Reading the interface of a minibinder against a Caenorhabditis PLC-beta PH domain-containing protein

The target is a Caenorhabditis PLC-beta PH domain-containing protein, possibly just one domain of it: MASKKAIPSCLTDGELRFFKYEDGTNSMSRLDKLVRLQIDPKPYILYWRYKDKMVFKAKELSNEKNYLYLERIYDVRVGKPTDFELGPNEKSYERNFLTVVSGSSITNLKFTHFVYLGKEEKSLHAFSDALFNLVQRTKREEHGLLYHFKKKRVSLF

The starting design is a 92-residue minibinder: SDAALAAAYRPILAEDLGGPVNVRISADGDRRLVVARHIATGELAVLVLEKDPRTGRPRILMAKKLTRQAEVDAARARIRRKYPGLSLSALD

Computed backbone of the complex, before any changes:
């Protein structure tokens, strides 16, 4: 208990507001893209919940993922995305981009993008740094569902 | 340093390629081309990294497994086009 590091509240409380950015999205007024981004209590995943309940239900029916395993995150970045070029009308959002790089292996990665909607850039950077530190902690401690399953099965045999 | 990068990425790249690898790195400023070559098969994995000036952490700009010569040639051309100052000697 005393030796455990606290997880920063910005990762758990879901108070920072984001826009889930999809390639080709030009309007930040789309209410169907508003999300809250947070980790689960264990923690195992970074997940997002759409503010609009009908959008959330539609995404569930289509089996679209709304989460990433922390153990599969390789990078968390703030600023200009590196996997595509922003359009001229999107450059004003550039400083507010959050990109989570994740995948099954380092040569099979995907880039998941969000745009922070608040005014305080320090809050975005604090979120990004906290998330990256948690990811590093997760990997150092082998605290993840895949690590857990592998170790448990090896130990039994 | 480049030795630290090689040490950090060697086990990850070895797992991805399925065995022991040799790692080579070439550079241009804050950018690094990291190439792992599987000792037994010669298959390659490449990373293009860039140092984040705010945090000092590597940012992953490109990552790809290359199992055929045509893929190596295409990666060389793509890297030359997208990162024109980046030395390609790690791919040699």

The site on the target has three parts: a strand from Y74 to R77 with T82 in a loop beyond it, a turn from S105 to L109 that presents the hydrophobic I106, and a helical face carrying H125, D129 and F132. The binder's fourth strand meets the first part, with I60 making a backbone hydrogen bond to target R77, R59 lying against that same arginine and L61 resting on target T82. Binder Y9 and I12, from the first helix, join L47 from the third strand around target I106, while binder D16 hydrogen bonds to target S105 and T107. Binder R54 and R57 reach the helical face.

All structures and binding effects described here are computed, not measured. Mutations are always in the binder, and each trial is built on and compared with the best design so far.

Trial 1, I12→W + D16→Q + A45→D + R59→E, is predicted to be strongly deleterious. No reliable pose emerges, so we have only the old contacts to go on. I12 sits against target I106, where tryptophan may be too bulky, and glutamine lengthens the side chain that bonds to target S105 and T107. The other two mutations put acids beside target T107 and R77. Glutamate might seem a natural partner for that arginine, but any benefit is hidden in this combination.

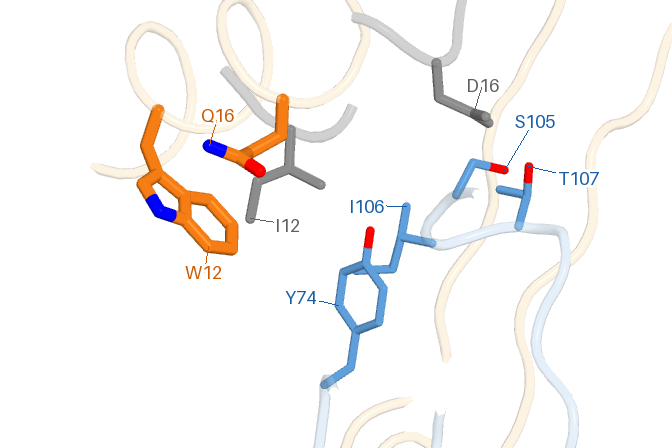
D16→Q and I12→W laid onto the earlier pose near target Y74, S105, I106 and T107, with old side chains gray, new ones orange and target residues blue. These views use one predicted model apiece and draw its polar contacts as dashes; the text counts only contacts that most of the models share.

Trial 2 makes the single mutation A63→G, which is predicted to be beneficial. The alanine, on the fourth strand, only grazes target I106, T107 and L109, and the glycine grazes these plus N108. Meanwhile binder I60 trades its packing on target L109 for I106. Removing the methyl group may let the strand settle more comfortably against the turn. G63 is carried forward.

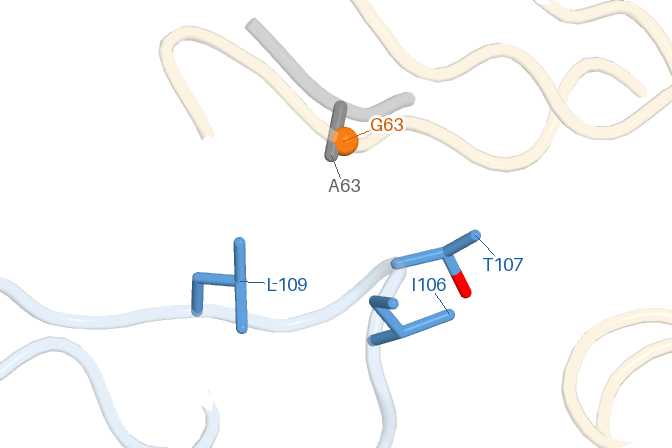
A63→G beside target I106, T107 and L109.

In trial 3, L47→A is predicted to be deleterious. The leucine packs against target I106, and alanine is too short to keep any consistent contact. Binder L13 now meets I106 and binder I60 returns to target L109, but two hydrogen bonds go: R54 to target H125, and the I60 backbone to target D75. I would infer that the leucine both covers I106 and helps seat the rest of the binder.

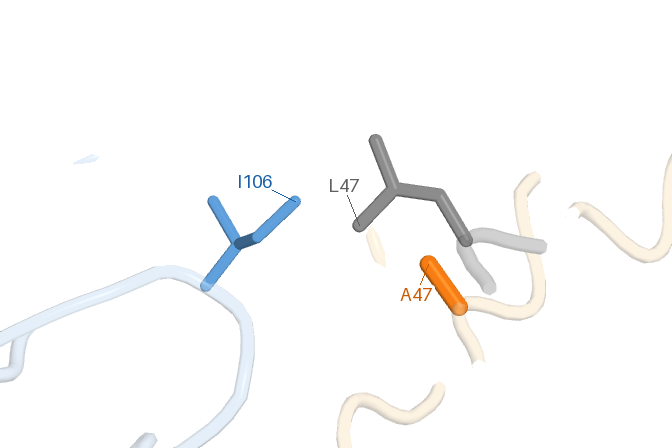
L47→A next to target I106.

Trial 4 tries R59→K, and the predicted effect is deleterious. The arginine lies against target R77, putting two positive charges close together. Lysine keeps the packing and avoids that close approach, which sounds like an improvement, so the contacts do not explain the result.

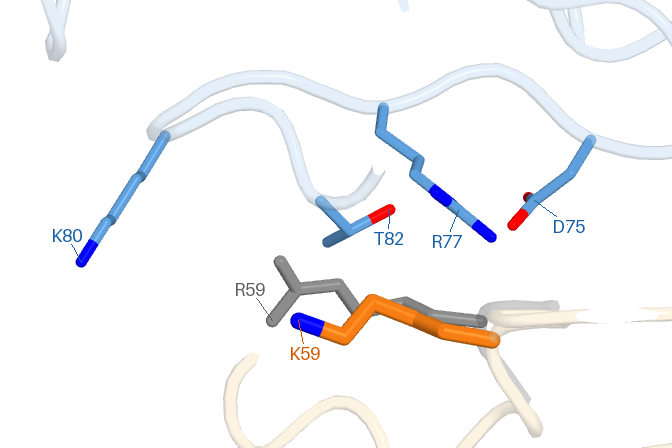
R59→K with target D75, R77, K80 and T82.

For trial 5, A45→I + P58→W + K65→P, the prediction is strongly deleterious, and the binder has no convincing placement. The original residues make only glancing contacts, A45 and K65 with target T107 and P58 with target D75. Proline at 65 removes a backbone NH from a strand, and the two larger side chains may crowd the interface, but these effects cannot be separated.

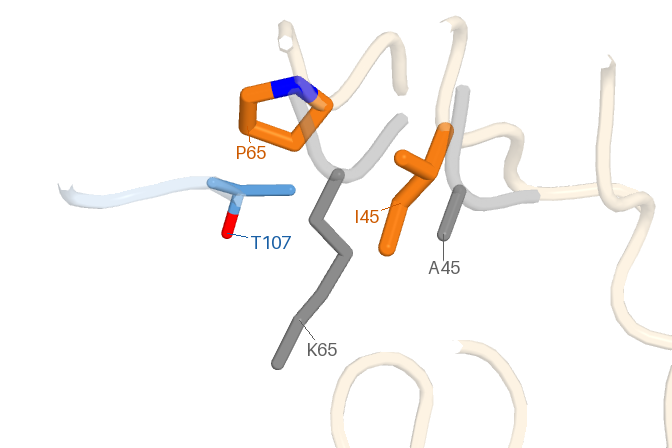
A45→I and K65→P near target T107.

Trial 6, K65→H, is predicted to be deleterious. Both side chains just brush target T107, and the visible loss is elsewhere, in the hydrogen bond from binder R54 to target H125. A shorter, largely neutral ring might alter how the binder sits, though the local contacts offer no clear cause.

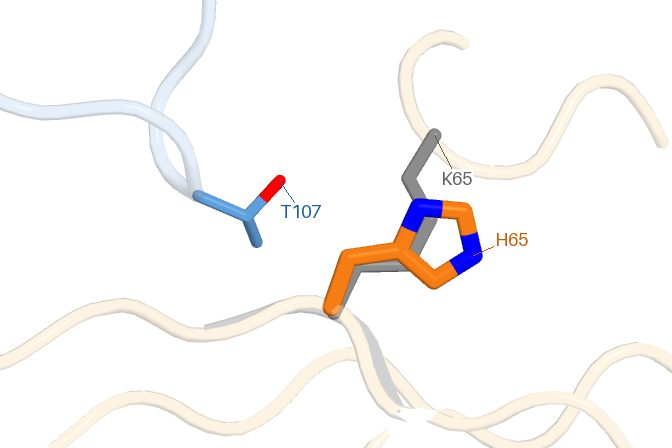
K65→H beside target T107.

With I60→D in trial 7, the predicted effect is strongly deleterious. In the best design so far, this isoleucine packs on target Y74 and I106 while its backbone hydrogen bonds to target D75 and R77. The aspartate variant yields no trustworthy pose. Aspartate is a poor strand former, and it would place a charge among hydrophobic groups and near the acidic D75, so it probably undermines both the packing and the backbone pairing.

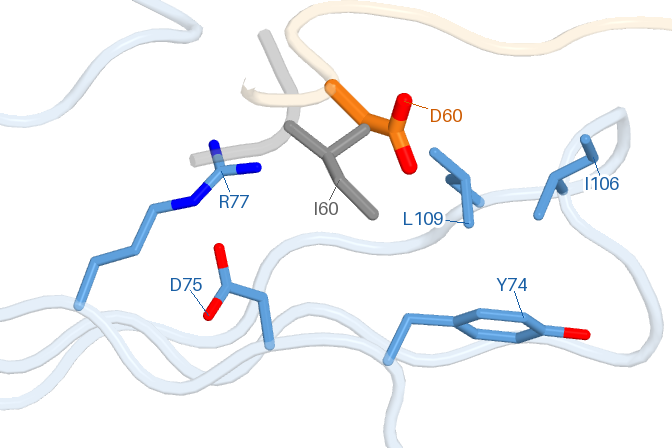
I60→D among target Y74, D75, R77, I106 and L109.

Trial 8 takes D16→Q on its own, and it is predicted to be strongly deleterious. Yet glutamine makes the same hydrogen bonds to target S105 and T107 and still packs on T107, so the contacts give no explanation. The lost charge or the extra methylene could be responsible. Either way, this mutation could account for much of the result in trial 1.

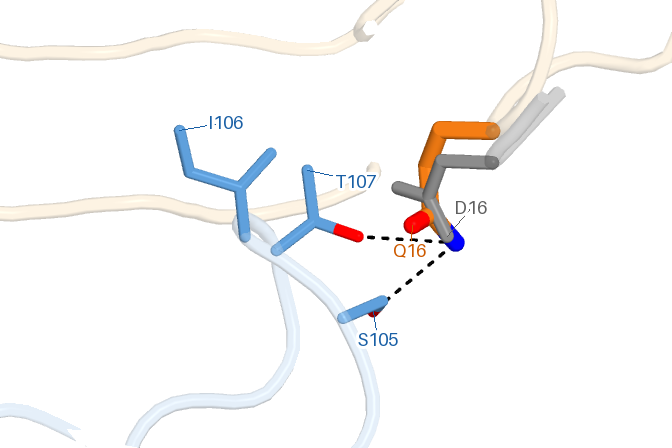
D16→Q at target S105, I106 and T107.

Trial 9 combines D16→N + P20→E + A40→R and is predicted to be beneficial. Asparagine keeps both hydrogen bonds and the packing on target T107, and binder K65 now packs on T107 too. Positions 20 and 40 lie in loops with no lasting target contact before or after. No one mutation can take the credit, but a neutral residue is evidently acceptable at 16 in this setting, which points to length as the likelier problem with glutamine. All three mutations are carried forward.

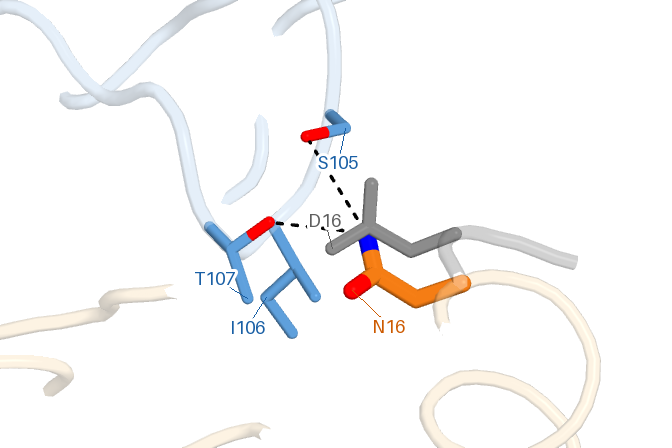
D16→N at target S105, I106 and T107.

Trial 10, I12→V + R54→E + R59→H + K82→V, is predicted to be strongly deleterious, with no dependable pose. Binder R54 normally packs on and hydrogen bonds to target H125 and forms a salt bridge with target D129, so glutamate would turn an attraction into a repulsion. That is a plausible culprit, but valine also offers less surface to target I106, histidine changes the contact with target R77, and binder K82 gives up its light touch on target D83.

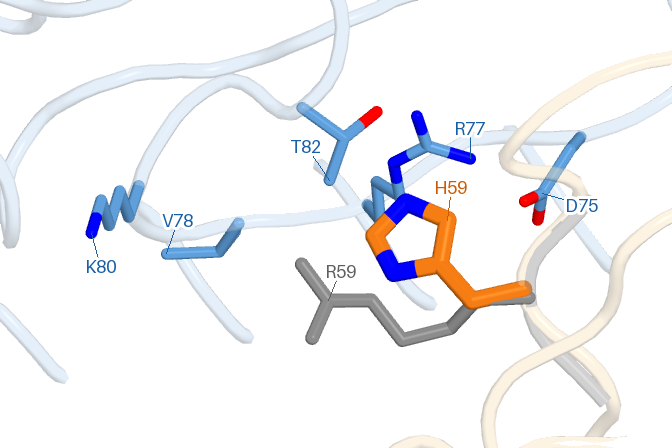
R59→H laid onto the earlier pose, with target D75, R77, V78, K80 and T82.

In trial 11, L13→I + R54→S + R57→H + I60→H gives a strongly deleterious prediction, and the binder shifts on the target. Serine at 54 loses target H125 and D129, and residue 57 moves from target F132 to F149. H60 keeps the backbone bond to target R77 but loses D75 and Y74, packing instead on target I106, L109 and L145. Residue 13 still skims target I106, whereas binder N16 loses its hold on target S105 and T107. New contacts, including binder L5 with target L156 and binder R32 with target F157, apparently do not compensate.

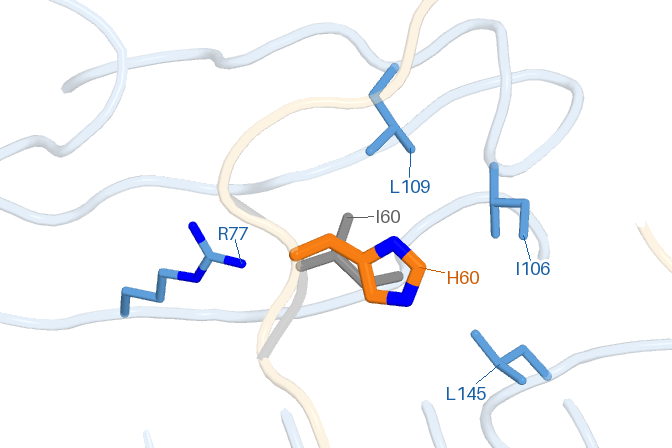
I60→H with the old binder laid onto the new pose, near target R77, I106, L109 and L145.

Trial 12 introduces L61→Y + K64→H + K82→Y and is predicted to be strongly deleterious. Y61 keeps target T82 and adds R77, while residue 64 stays marginal at target T107. Binder Y82, in the second helix, packs on target F84 and E85 and hydrogen bonds to the E85 backbone, and binder R78 picks up target D83. Against that, binder R54 loses its bond to target H125 and K65 its packing on target T107. The aromatic rings may be gaining contacts on one side at the expense of the fit on the other.

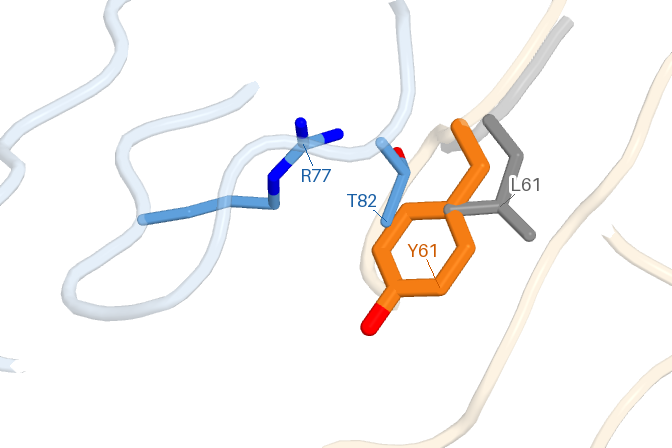
L61→Y against target R77 and T82.

The prediction for trial 13, N16→Q + R54→K + R59→L + I60→A, is strongly deleterious, and no credible complex is modelled. Glutamine at 16 has already fared badly alone. In addition, alanine removes most of the side chain that meets target Y74, lysine keeps the charge but lacks arginine's broad hydrogen-bonding group for target H125 and D129, and leucine changes the partner of target R77. Their separate costs are unknown.

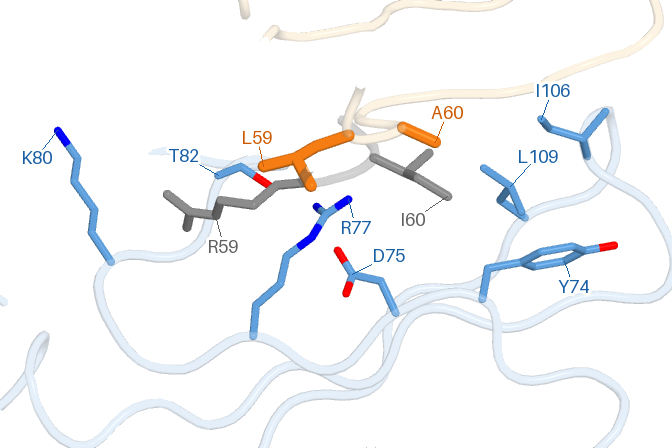
I60→A and R59→L with target Y74, D75, R77, K80, T82, I106 and L109.

Trial 14, I12→L + L47→N + R54→Q + L61→F, is predicted to be strongly deleterious and leaves the pose uncertain. Two residues covering target I106 change together, one becoming polar. Glutamine cannot form the salt bridge with target D129, and phenylalanine adds bulk at target T82. The loss of hydrophobic packing at 47 fits trial 3, though it is only one candidate here.

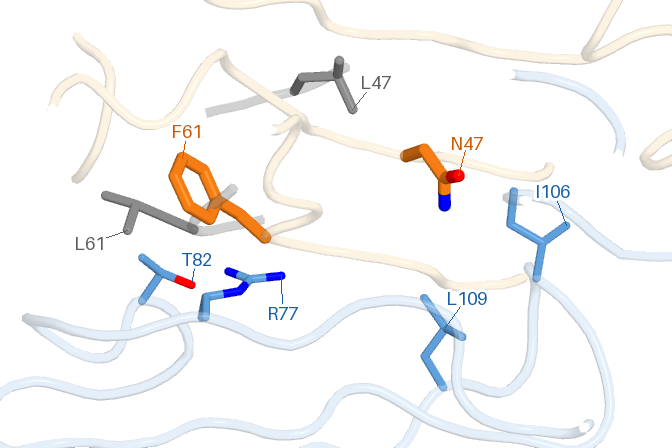
L61→F and L47→N near target R77, T82, I106 and L109.

In trial 15, R54→N + T55→N + M62→Y + K65→Q is predicted to be deleterious. N54 gives up target H125 and D129 and merely grazes target V78. Residues 55 and 62 lose their faint contacts with target D129 and L109 respectively, and Q65 only brushes target T107, where lysine packed. Losing the arginine's interactions is the most conspicuous change, but it is not isolated.

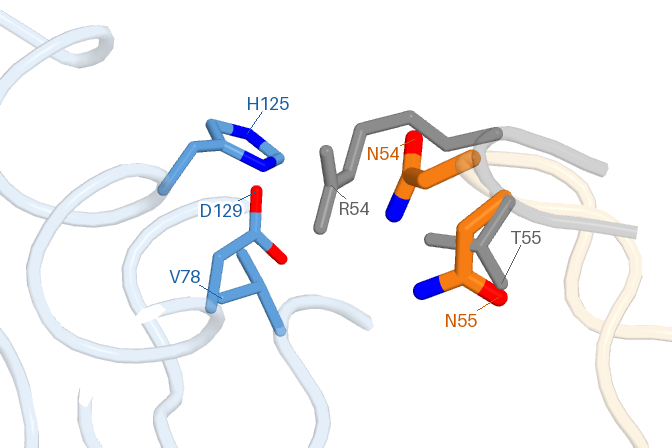
R54→N and T55→N near target V78, H125 and D129.

Trial 16, I39→P + P53→A + R59→K + R81→K, is predicted to be beneficial. Positions 39 and 53, in loops, and 81, in the second helix, have no persistent target contact in either form. K59 packs on target R77 without the close approach of like charges, just as in trial 4, where it was unfavorable. The difference may lie in its companions, perhaps through loop shape next to R54, or in the mutations kept from trial 9; the contacts cannot tell us. All four are carried forward.

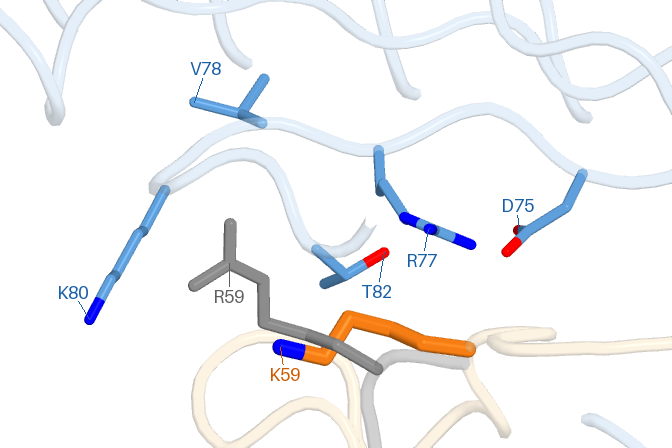
R59→K with target D75, R77, V78, K80 and T82.

The design from trial 16 is the best overall, with a confidently modelled interface and a large predicted improvement over the start. It carries D16→N + P20→E + I39→P + A40→R + P53→A + R59→K + A63→G + R81→K, and its sequence is: SDAALAAAYRPILAENLGGEVNVRISADGDRRLVVARHPRTGELAVLVLEKDARTGRPKILMGKKLTRQAEVDAARARIRKKYPGLSLSALD

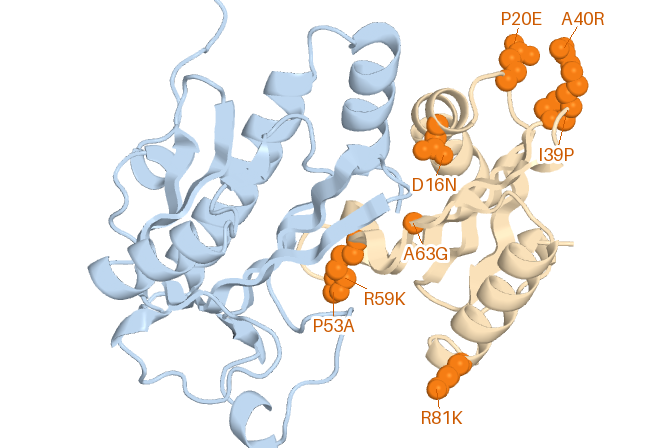
The final complex, with the target pale blue, the binder pale orange and side chains that differ from the start as orange spheres.

For this target, the predictions favor a binder strand whose backbone at 60 pairs with target D75 and R77, with a hydrophobic side chain such as isoleucine there to meet target Y74. They favor hydrophobic cover for target I106 from binder Y9, I12 and L47, and glycine over alanine at 63 beside the turn. Position 16 suits a short hydrogen-bonding residue, asparagine or aspartate, for target S105 and T107, with K65 alongside. At the helical face, the final model has binder R54 engaging target H125 and D129, and R57 packing on target F132 and forming a second salt bridge to D129. Every variant replacing R54 fares worse, although always with other mutations. Leucine at 61 serves target T82, and the choice between arginine and lysine at 59 appears to depend on context.

The clearest things to avoid, by these predictions, are an acid at 60, glutamine at 16, alanine at 47 and histidine at 65. Aromatics at 61 and proline at 65 are suspect, but appear only in combinations. The favored designs preserve the central contacts and make small changes around them, while new contacts at the margins do not make up for losses at the established site.